Mutating an antibody against SUVR2

The target is the inactive histone-lysine N-methyltransferase SUVR2 from Pentapetalae, possibly just one domain of it: MNKKETKTRVANAFRAMKAIGISEDKVKPVLKSLLILYDKNWALIEEENYRALADAIFERDELEAAEQSKKKIVNSQTTIRKKQPRQLKSLSGR

The starting binder is an antibody Fv, numbered sequentially along each chain: VH: QVQLVQSEAEVKKPGSSVKVSCKASGGTLNSYRISWVRQAPGQGLEWMGGISPYSGTTNYAQKFQGRVTITADKSTSTAYMELSSLRSEDTAVYYCARMKLGVYGGVSAGFDYWGQGTLVTVSS VL: DIQMTQSPSSLSASVGDRVTITCRASQSIDNLLNWYQQKPGKAPKLLIYAASRLQSGVPSRFSGSGSGTDFTLTISSLQPEDFATYYCQQAIGLKFTFGQGTKVEIK

Structure prediction before any mutation:
């Protein structure tokens, strides 16, 4: 695939994601990762109106949210050193 | 709850072909890639090939190129693996497994759901 | 094709032991490495994906590390249900290669 065709496919992916409220900054790193995983098979990225790309971005958001929740839980447990039945480690639903 | 349900065990003669089916229930094959992995008795796992049912895009392990054909029927949510020119060393349990497309972070989605396996016995 | 070599081929361990299994790729696979557990007569079960990410429903005693060519699966405190065979798998380019497996047996 030539450089001009690749630029067009990237622009189309950005446009499709922008249409559903996803900024270019979130798309770039995920798109690069999918191209490596799929051996630059753009058909897998483009099928179902870029569903694989959208799903991958949402999964990145879920993983980042889960890591933030783990940091909050660890920090809370560090503040509360003793095991006390009434000092509950609050875990938000995921 | 996604389940992958495979066709029943088969006994085949050398030189013949076998076609194993893998039906997704509780979901569709869209957004997933289906792979076939076999395991001979007492041996390890061996990836054979896979298909993206939505696009029909296939790829195969070099060892099986020319003998294996993987297809899918989107309307029935079923993938198929056909192995030709069977030999006794093709006796194995054949698994289908799915991988979610759209996994981020340079991550492999991994095969998160597996069929129950189909024993294919090749004997004279 | 990328070759995956596991070490050791088998090991014996006691409940409560720390178990470490390694996997080496013949060329860099970044973090595109998965780990599976398989018990006799059953399909494999995904434990770890992307080298270090724990699959949903897998106990936290399982962990993975590594990138490039050298990867490690660790079981921090072996439980009776962990006696099984473990496989690594590379996933670059949607061409998958499994390691030969590591059998973990009760001592």
């Amino acid at each position: 695939m030539n450089k001009k065709e690749t630029k067009t496919r990237v622009a189309n992916a950005f446009r499709a994601m922008k249409a559903i409220g996803i900024s270019e900054d979130k798309v770039k790193p995920v798109l690069k990762s999918l191209l490596i995983l799929y051996d630059k098979n753009w058909a897998l990225i483009e099928e179902e109106n870029y569903r694989a790309l959208a799903d991958a971005i949402f999964e990145r958001d879920e993983l980042e949210a889960a890591e933030q929740s783990k940091k909050k839980i660890v920090n809370s447990q560090t503040t509360i050193r003793k095991k006390q039945p009434r000092q509950l480690k609050s875990l938000s639903g995921r | 709850q996604v389940q992958l349900v495979q066709s029943e065990a088969e006994v085949k003669k050398p030189g013949s072909s076998v076609k194993v089916s893998c039906k997704a229930s509780g979901g569709t094959l869209n957004s997933y890639r289906i792979s076939w992995v076999r395991q001979a008795p007492g041996q390890g796992l061996e990836w054979m090939g896979g298909i993206s049912p939505y696009s029909g895009t296939t790829n195969y392990a070099q060892k099986f190129q020319g003998r294996v054909t993987i297809t899918a029927d989107k309307s029935t949510s079923t993938a198929y693996m056909e192995l030709s020119s069977l030999r006794s060393e093709d006796t194995a349990v054949y698994y289908c497994a799915r991988m979610k497309l759209g996994v981020y972070g340079g991550v492999s989605a991994g095969f998160d759901y597996w069929g129950q396996g189909t024993l294919v016995t090749v004997s004279s | 094709d990328i070759q995956m070599t596991q070490s050791p081929s088998s090991l014996s361990a006691s409940v409560g032991d720390r178990v470490t299994i390694t996997c080496r790729a013949s060329q860099s696979i970044d973090n595109l490495l998965n780990w599976y557990q398989q018990k006799p007569g059953k399909a494999p079960k995904l434990l770890i994906y992307a080298a270090s990410r724990l699959q949903s429903g897998v106990p936290s005693r399982f962990s993975g590390s590594g990138s490039g060519t050298d990867f490690t699966l660790t079981i921090s405190s072996l439980q009776p249900e962990d006696f099984a065979t473990y496989y690594c798998q590379q996933a670059i380019g949607l061409k998958f290669t499994f390691g030969q497996g590591t059998k973990v047996e009760i001592k």

The site is mostly helical. Here the target offers hydrophobic side chains such as Leu34, Leu37, Tyr38 and Leu44, alongside acidic ones such as Glu47, Glu48 and Glu59. All structures and binding effects that follow are computed, not measured. Each variant is built on the best design so far, the incumbent. That is initially the starting antibody, for which no binding position can be reliably predicted.

1. Heavy-chain Ser52 to Arg in CDR-H2, heavy-chain Tyr104 to Trp in CDR-H3 and light-chain Gly93 to Arg in CDR-L3 are together predicted to diminish binding. All three add bulk and two add positive charge, but neither antibody docks convincingly, so contacts cannot explain the difference.

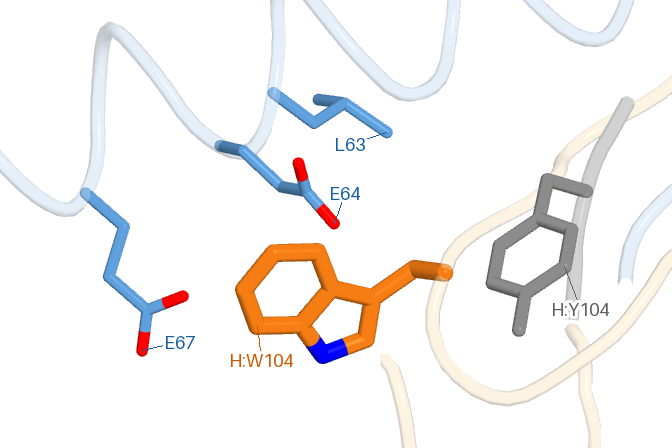
Heavy-chain Tyr104 to Trp near target Leu63, Glu64 and Glu67, with the old binder laid onto the new pose, the old side chain gray, the new one orange and target residues blue. The close-ups each come from a single predicted structure, whose polar contacts are dashed; a bond that most other predictions lack is treated as absent in the text.

2. With heavy-chain Tyr54 to Phe in CDR-H2, plus light-chain Ala91 to Pro and Gly93 to Trp in CDR-L3, we get a better predicted binder and a new incumbent. A defined interface appears. Heavy-chain Phe54 rests against target Glu47 and Glu48, and light-chain Pro91 grazes target Leu37. Light-chain Trp93 lies against target Asp39 and makes a backbone-to-backbone hydrogen bond with target Leu37. Proline may stiffen the loop while tryptophan adds packing surface, though their contributions cannot be separated.

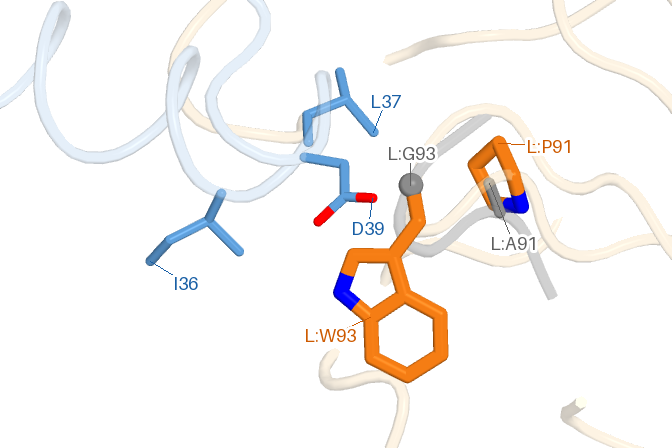
Light-chain Gly93 to Trp and Ala91 to Pro beside target Ile36, Leu37 and Asp39.

3. Two CDR-H3 mutations, heavy-chain Gly102 to Asp and Gly105 to Ser, are predicted to diminish binding sharply. In the incumbent, heavy-chain Gly102 hydrogen-bonds through its backbone to target Tyr38 and Ala56, while heavy-chain Gly105 has no lasting contact. The variant has no dependable pose, perhaps because a charged side chain fits poorly in so close an approach.

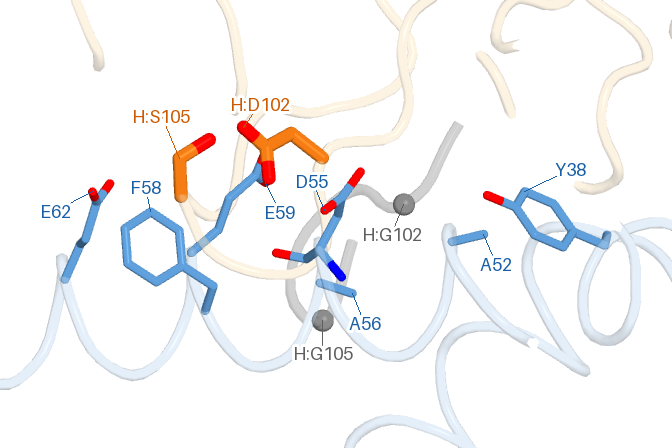
Heavy-chain Gly102 to Asp and Gly105 to Ser, laid onto the earlier pose near target Tyr38, Ala56 and Glu59.

4. Staying in CDR-H3, heavy-chain Leu101 to Trp, Val103 to Ile and Ala109 to Pro make a poorer predicted binder. Of the original three, the leucine packs against target Tyr38, the valine brushes several target residues, and the alanine has no steady partner. The docking becomes uncertain; extra bulk or a constrained backbone could be responsible.

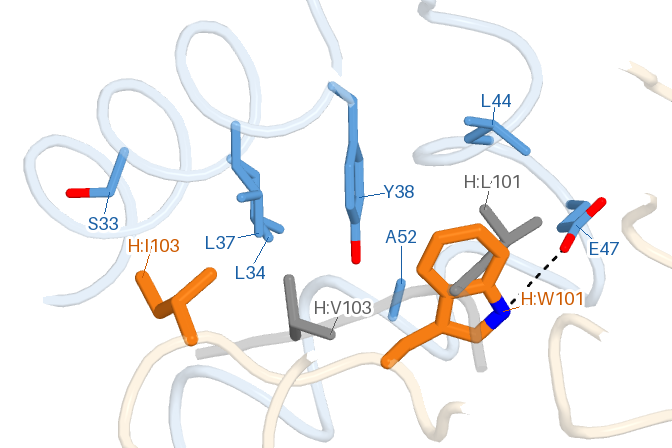
Heavy-chain Leu101 to Trp and Val103 to Ile near target Leu34, Leu37 and Tyr38.

5. Heavy-chain Val103 to His and Gly105 to Ser leave predicted binding essentially unchanged, and the incumbent stays. The histidine trades the valine's light contacts for a hydrogen bond to target Glu59, and the serine just reaches target Ser33. Since this serine is tolerated here, the aspartate becomes the likelier culprit in variant 3.

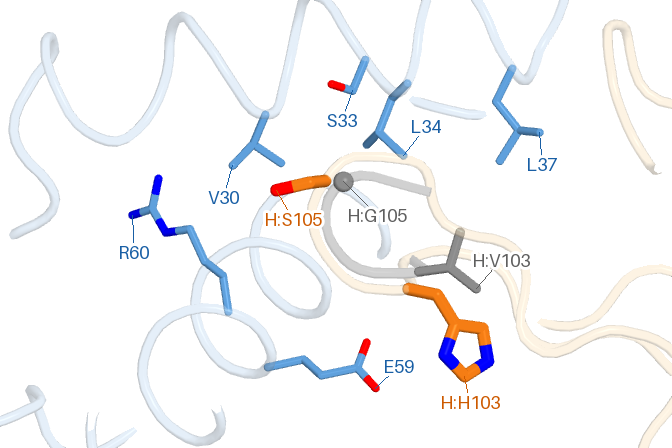
Heavy-chain Val103 to His and Gly105 to Ser near target Ser33 and Glu59.

6. Pairing heavy-chain Tyr104 to Asp with light-chain Leu94 to Ile, in CDR-L3, is predicted to diminish binding. The incumbent's tyrosine packs against target Ala56 and Arg60. Its leucine packs against target Tyr38 and shares a backbone hydrogen bond with target Leu37. The variant cannot be placed reliably. Aspartate removes a broad ring and brings negative charge near target Glu59, while isoleucine branches closer to the backbone; either might hurt.

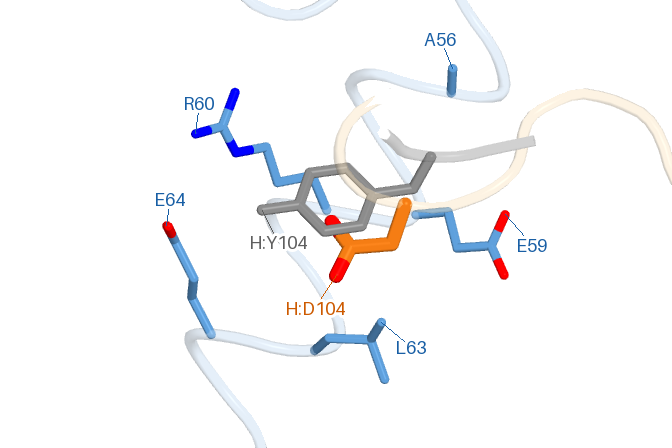
Heavy-chain Tyr104 to Asp near target Ala56, Glu59 and Arg60.

7. Light-chain Arg53 to Tyr, in CDR-L2, and Leu94 to Phe also give a poorer predicted binder. The arginine lies against target Leu63 in the incumbent, but with both aromatic rings installed no clear pose remains. Possibly the spot beside target Leu37 and Tyr38 suits leucine's shape better than a rigid ring.

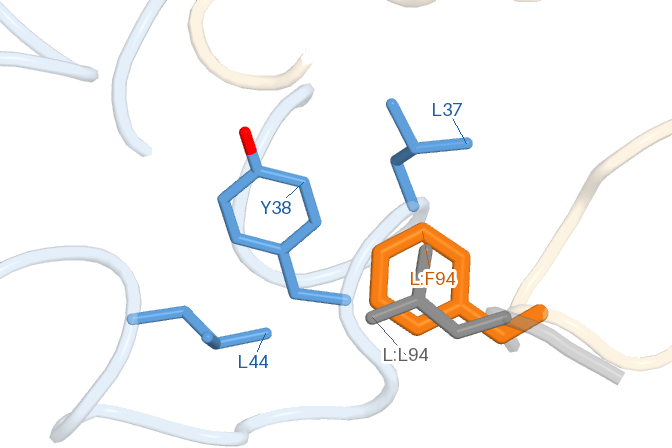
Light-chain Leu94 to Phe beside target Leu37, Tyr38 and Leu44.

8. Predicted binding holds level with heavy-chain Gly105 to Ser, heavy-chain Val107 to Asn and light-chain Arg53 to Leu, so none is kept. The serine now hydrogen-bonds to target Glu59 through backbone and side chain. Meanwhile, the asparagine loses the valine's faint contact with target Leu63, and the leucine touches that residue less than arginine does. New hydrogen bonds may merely offset lost packing.

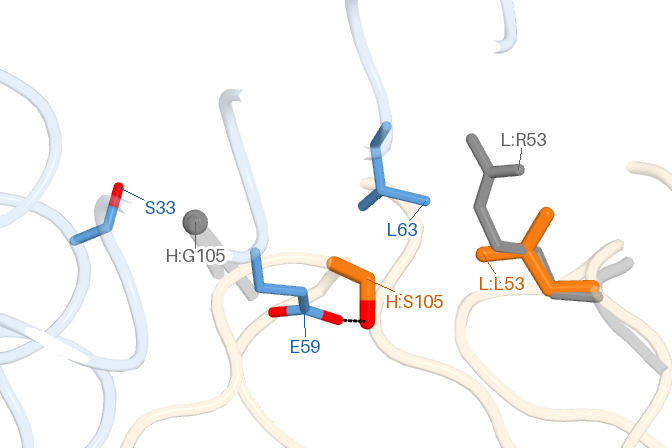
Light-chain Arg53 to Leu and heavy-chain Gly105 to Ser near target Ser33, Glu59 and Leu63.

9. Heavy-chain Ser52 to Asn, Gly102 to Ser and Tyr104 to Leu are predicted to diminish binding. Each alters a residue in contact: the original serine hydrogen-bonds to target Glu47, the glycine to target Tyr38 and Ala56, and the tyrosine covers target Ala56 and Arg60. With the pose now unresolved, we cannot tell which matters most.

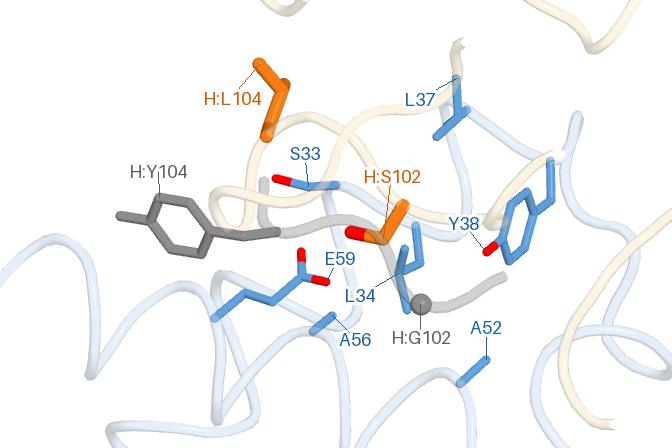
Heavy-chain Tyr104 to Leu and Gly102 to Ser, laid onto the earlier pose near target Tyr38, Ala56 and Glu59.

10. Heavy-chain Gly102 to Ala and Gly106 to Glu, both in CDR-H3, are predicted to boost binding greatly, and both carry forward. The pose shifts. The alanine gives up glycine's backbone hydrogen bonds and only skims target Glu59, while the glutamate, at a previously unengaged position, hydrogen-bonds to target Ser33. Heavy-chain Thr57, Met99 and Leu101 gain packing against target Leu44, Tyr38 and Ala52, respectively. In exchange, heavy-chain Ser31 and Ser55 lose backbone hydrogen bonds to target Glu48 and Glu47, and heavy-chain Tyr104 leaves target Arg60. Replacing two flexible glycines may favor a loop shape that packs better.

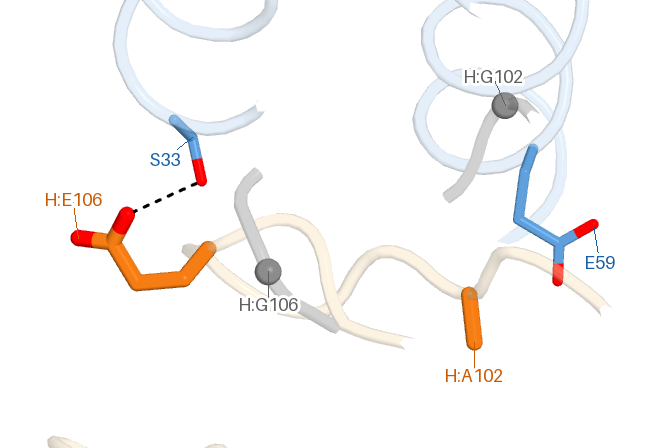
Heavy-chain Gly102 to Ala and Gly106 to Glu near target Ser33 and Glu59, with the old binder laid onto the new pose.

11. Next, heavy-chain Tyr32 to His in CDR-H1 and Thr57 to Ile in CDR-H2 yield a better predicted binder, which becomes the incumbent. Neither the tyrosine nor the histidine holds a target contact. The isoleucine keeps threonine's packing against target Leu44 and extends it to target Ala43. A larger nonpolar side chain plausibly suits this patch, though an indirect effect of the histidine remains possible.

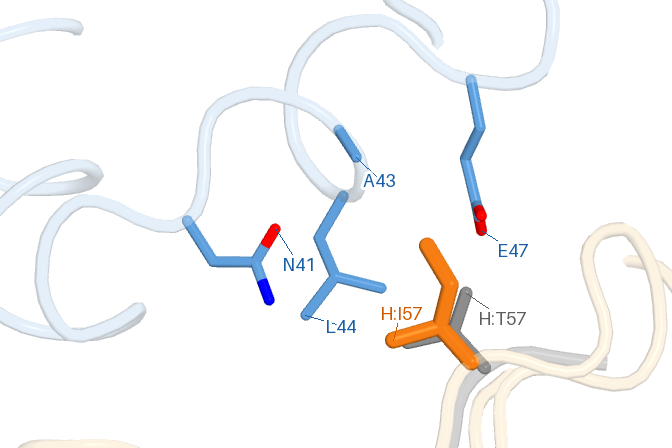
Heavy-chain Thr57 to Ile beside target Ala43 and Leu44.

12. A much poorer predicted binder results from heavy-chain Ser52 to Asn, Lys100 to Asn and Val103 to Phe. In the incumbent, the serine bonds to target Glu47, the CDR-H3 lysine forms a salt bridge with target Glu59, and the valine packs against target Ala56 and Arg60. The variant has no settled pose. Neutral asparagine cannot replace that salt bridge, and phenylalanine may crowd the helix.

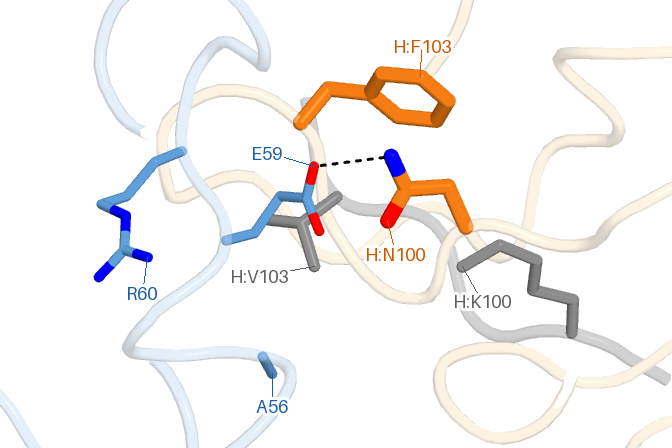
Heavy-chain Val103 to Phe and Lys100 to Asn near target Ala56, Glu59 and Arg60.

13. Heavy-chain Ser52 to Gly with Ala102 to Tyr makes no appreciable difference to predicted binding, and the incumbent stands. Glycine drops the hydrogen bond to target Glu47, and the new tyrosine, like alanine, only grazes target Glu59. Heavy-chain Ser55 takes over packing against target Glu47 from Phe54, and heavy-chain Tyr104 loses target Leu63. Apparently that hydrogen bond is dispensable, and in this pose heavy-chain position 102 has room for a ring.

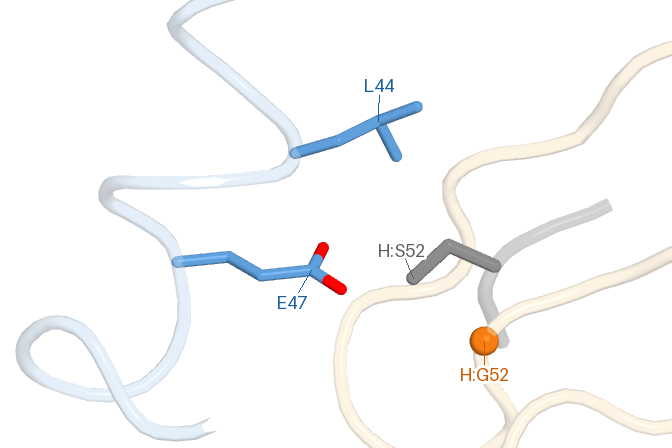
Heavy-chain Ser52 to Gly near target Leu44 and Glu47.

14. Heavy-chain Leu101 to Pro and Tyr104 to Trp are predicted to diminish binding severely. The incumbent's leucine nestles among target Leu34, Tyr38 and Ala52, and its tyrosine meets target Leu63. Proline has less reach and restricts the backbone, while tryptophan needs more space; either could explain why no credible docking survives.

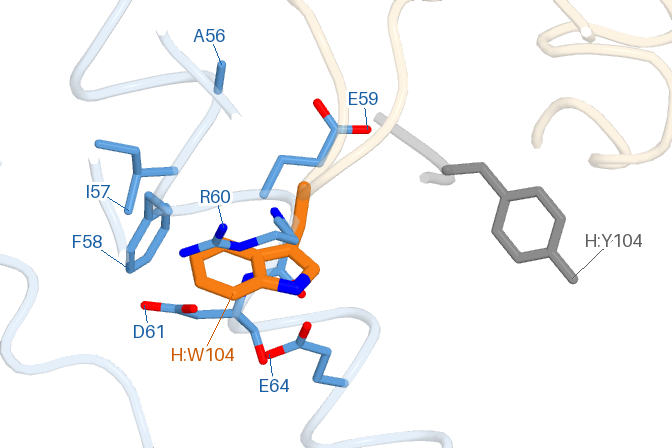
Heavy-chain Tyr104 to Trp, laid onto the earlier pose near target Ala56, Glu59 and Arg60.

15. Reverting heavy-chain Phe54 to Tyr while changing light-chain Leu94 to Val gives a poorer predicted binder. The tyrosine still lies against target Glu47 and Glu48, and the valine retains the backbone bond to target Leu37 and packing against target Tyr38. However, heavy-chain Leu101 loses its own contact with target Tyr38. The shorter valine may loosen this cluster, although the added hydroxyl could also contribute.

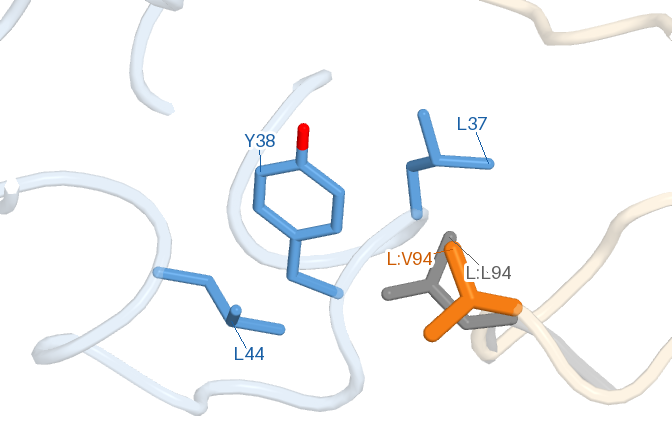
Light-chain Leu94 to Val beside target Leu37, Tyr38 and Leu44.

16. With heavy-chain Leu101 to Tyr and light-chain Pro91 to Val, the antibody is a far poorer predicted binder. The incumbent's leucine sits among target Leu34, Tyr38 and Ala52, and its proline packs against target Leu37. The variant finds no reliable position. Tyrosine may overfill the leucine's space, and valine may let CDR-L3 relax out of shape.

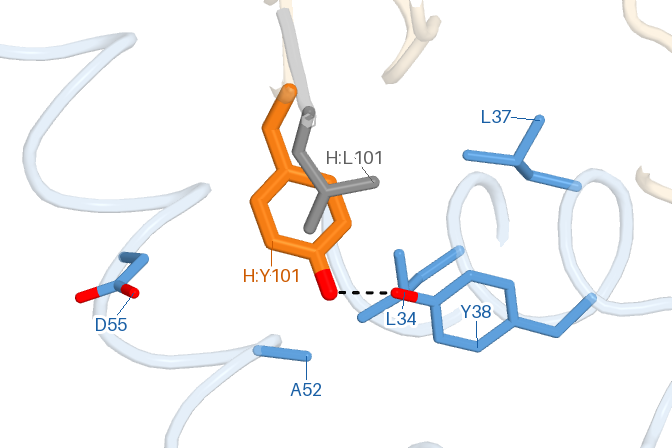
Heavy-chain Leu101 to Tyr near target Leu34, Tyr38 and Ala52.

The best design overall is variant 11, carrying the mutations of variants 2, 10 and 11. It has a confidently modelled interface and is a far better predicted binder than the start: VH: QVQLVQSEAEVKKPGSSVKVSCKASGGTLNSHRISWVRQAPGQGLEWMGGISPFSGITNYAQKFQGRVTITADKSTSTAYMELSSLRSEDTAVYYCARMKLAVYGEVSAGFDYWGQGTLVTVSS VL: DIQMTQSPSSLSASVGDRVTITCRASQSIDNLLNWYQQKPGKAPKLLIYAASRLQSGVPSRFSGSGSGTDFTLTISSLQPEDFATYYCQQPIWLKFTFGQGTKVEIK

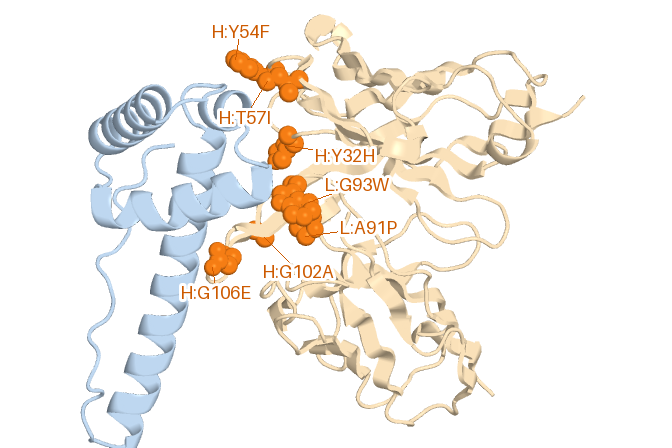
The whole final complex, with the target pale blue, the binder pale orange and side chains that differ from the start as orange spheres.

So what does this target want? The predictions favor close nonpolar packing around target Leu34, Leu37 and Tyr38, supplied by heavy-chain Met99 and Leu101 and light-chain Pro91 and Leu94. Light-chain Trp93 and Leu94 add backbone hydrogen bonds to target Leu37. Heavy-chain Val103, Tyr104 and Val107 extend the packing over target Ala56, Arg60, Leu63 and Ser33, while heavy-chain Ile57 covers target Ala43 and Leu44.

Around this core, the predictions favor a positive heavy-chain Lys100 opposite target Glu59 and a hydrogen-bond acceptor, heavy-chain Glu106, at target Ser33, introduced together with heavy-chain Ala102. Heavy-chain Phe54 lays a ring against target Glu47 and Glu48, and small heavy-chain serines at 31, 52 and 55 bond to target Arg51 and Glu47.

The predictions argue against replacing heavy-chain Leu101, Lys100 or Tyr104 or light-chain Leu94, enlarging heavy-chain Ser52, or putting aspartate at heavy-chain 102. Extra hydrogen bonds to target Glu59 bring no net predicted gain. Because every variant combines mutations, these preferences remain inferences about any single position.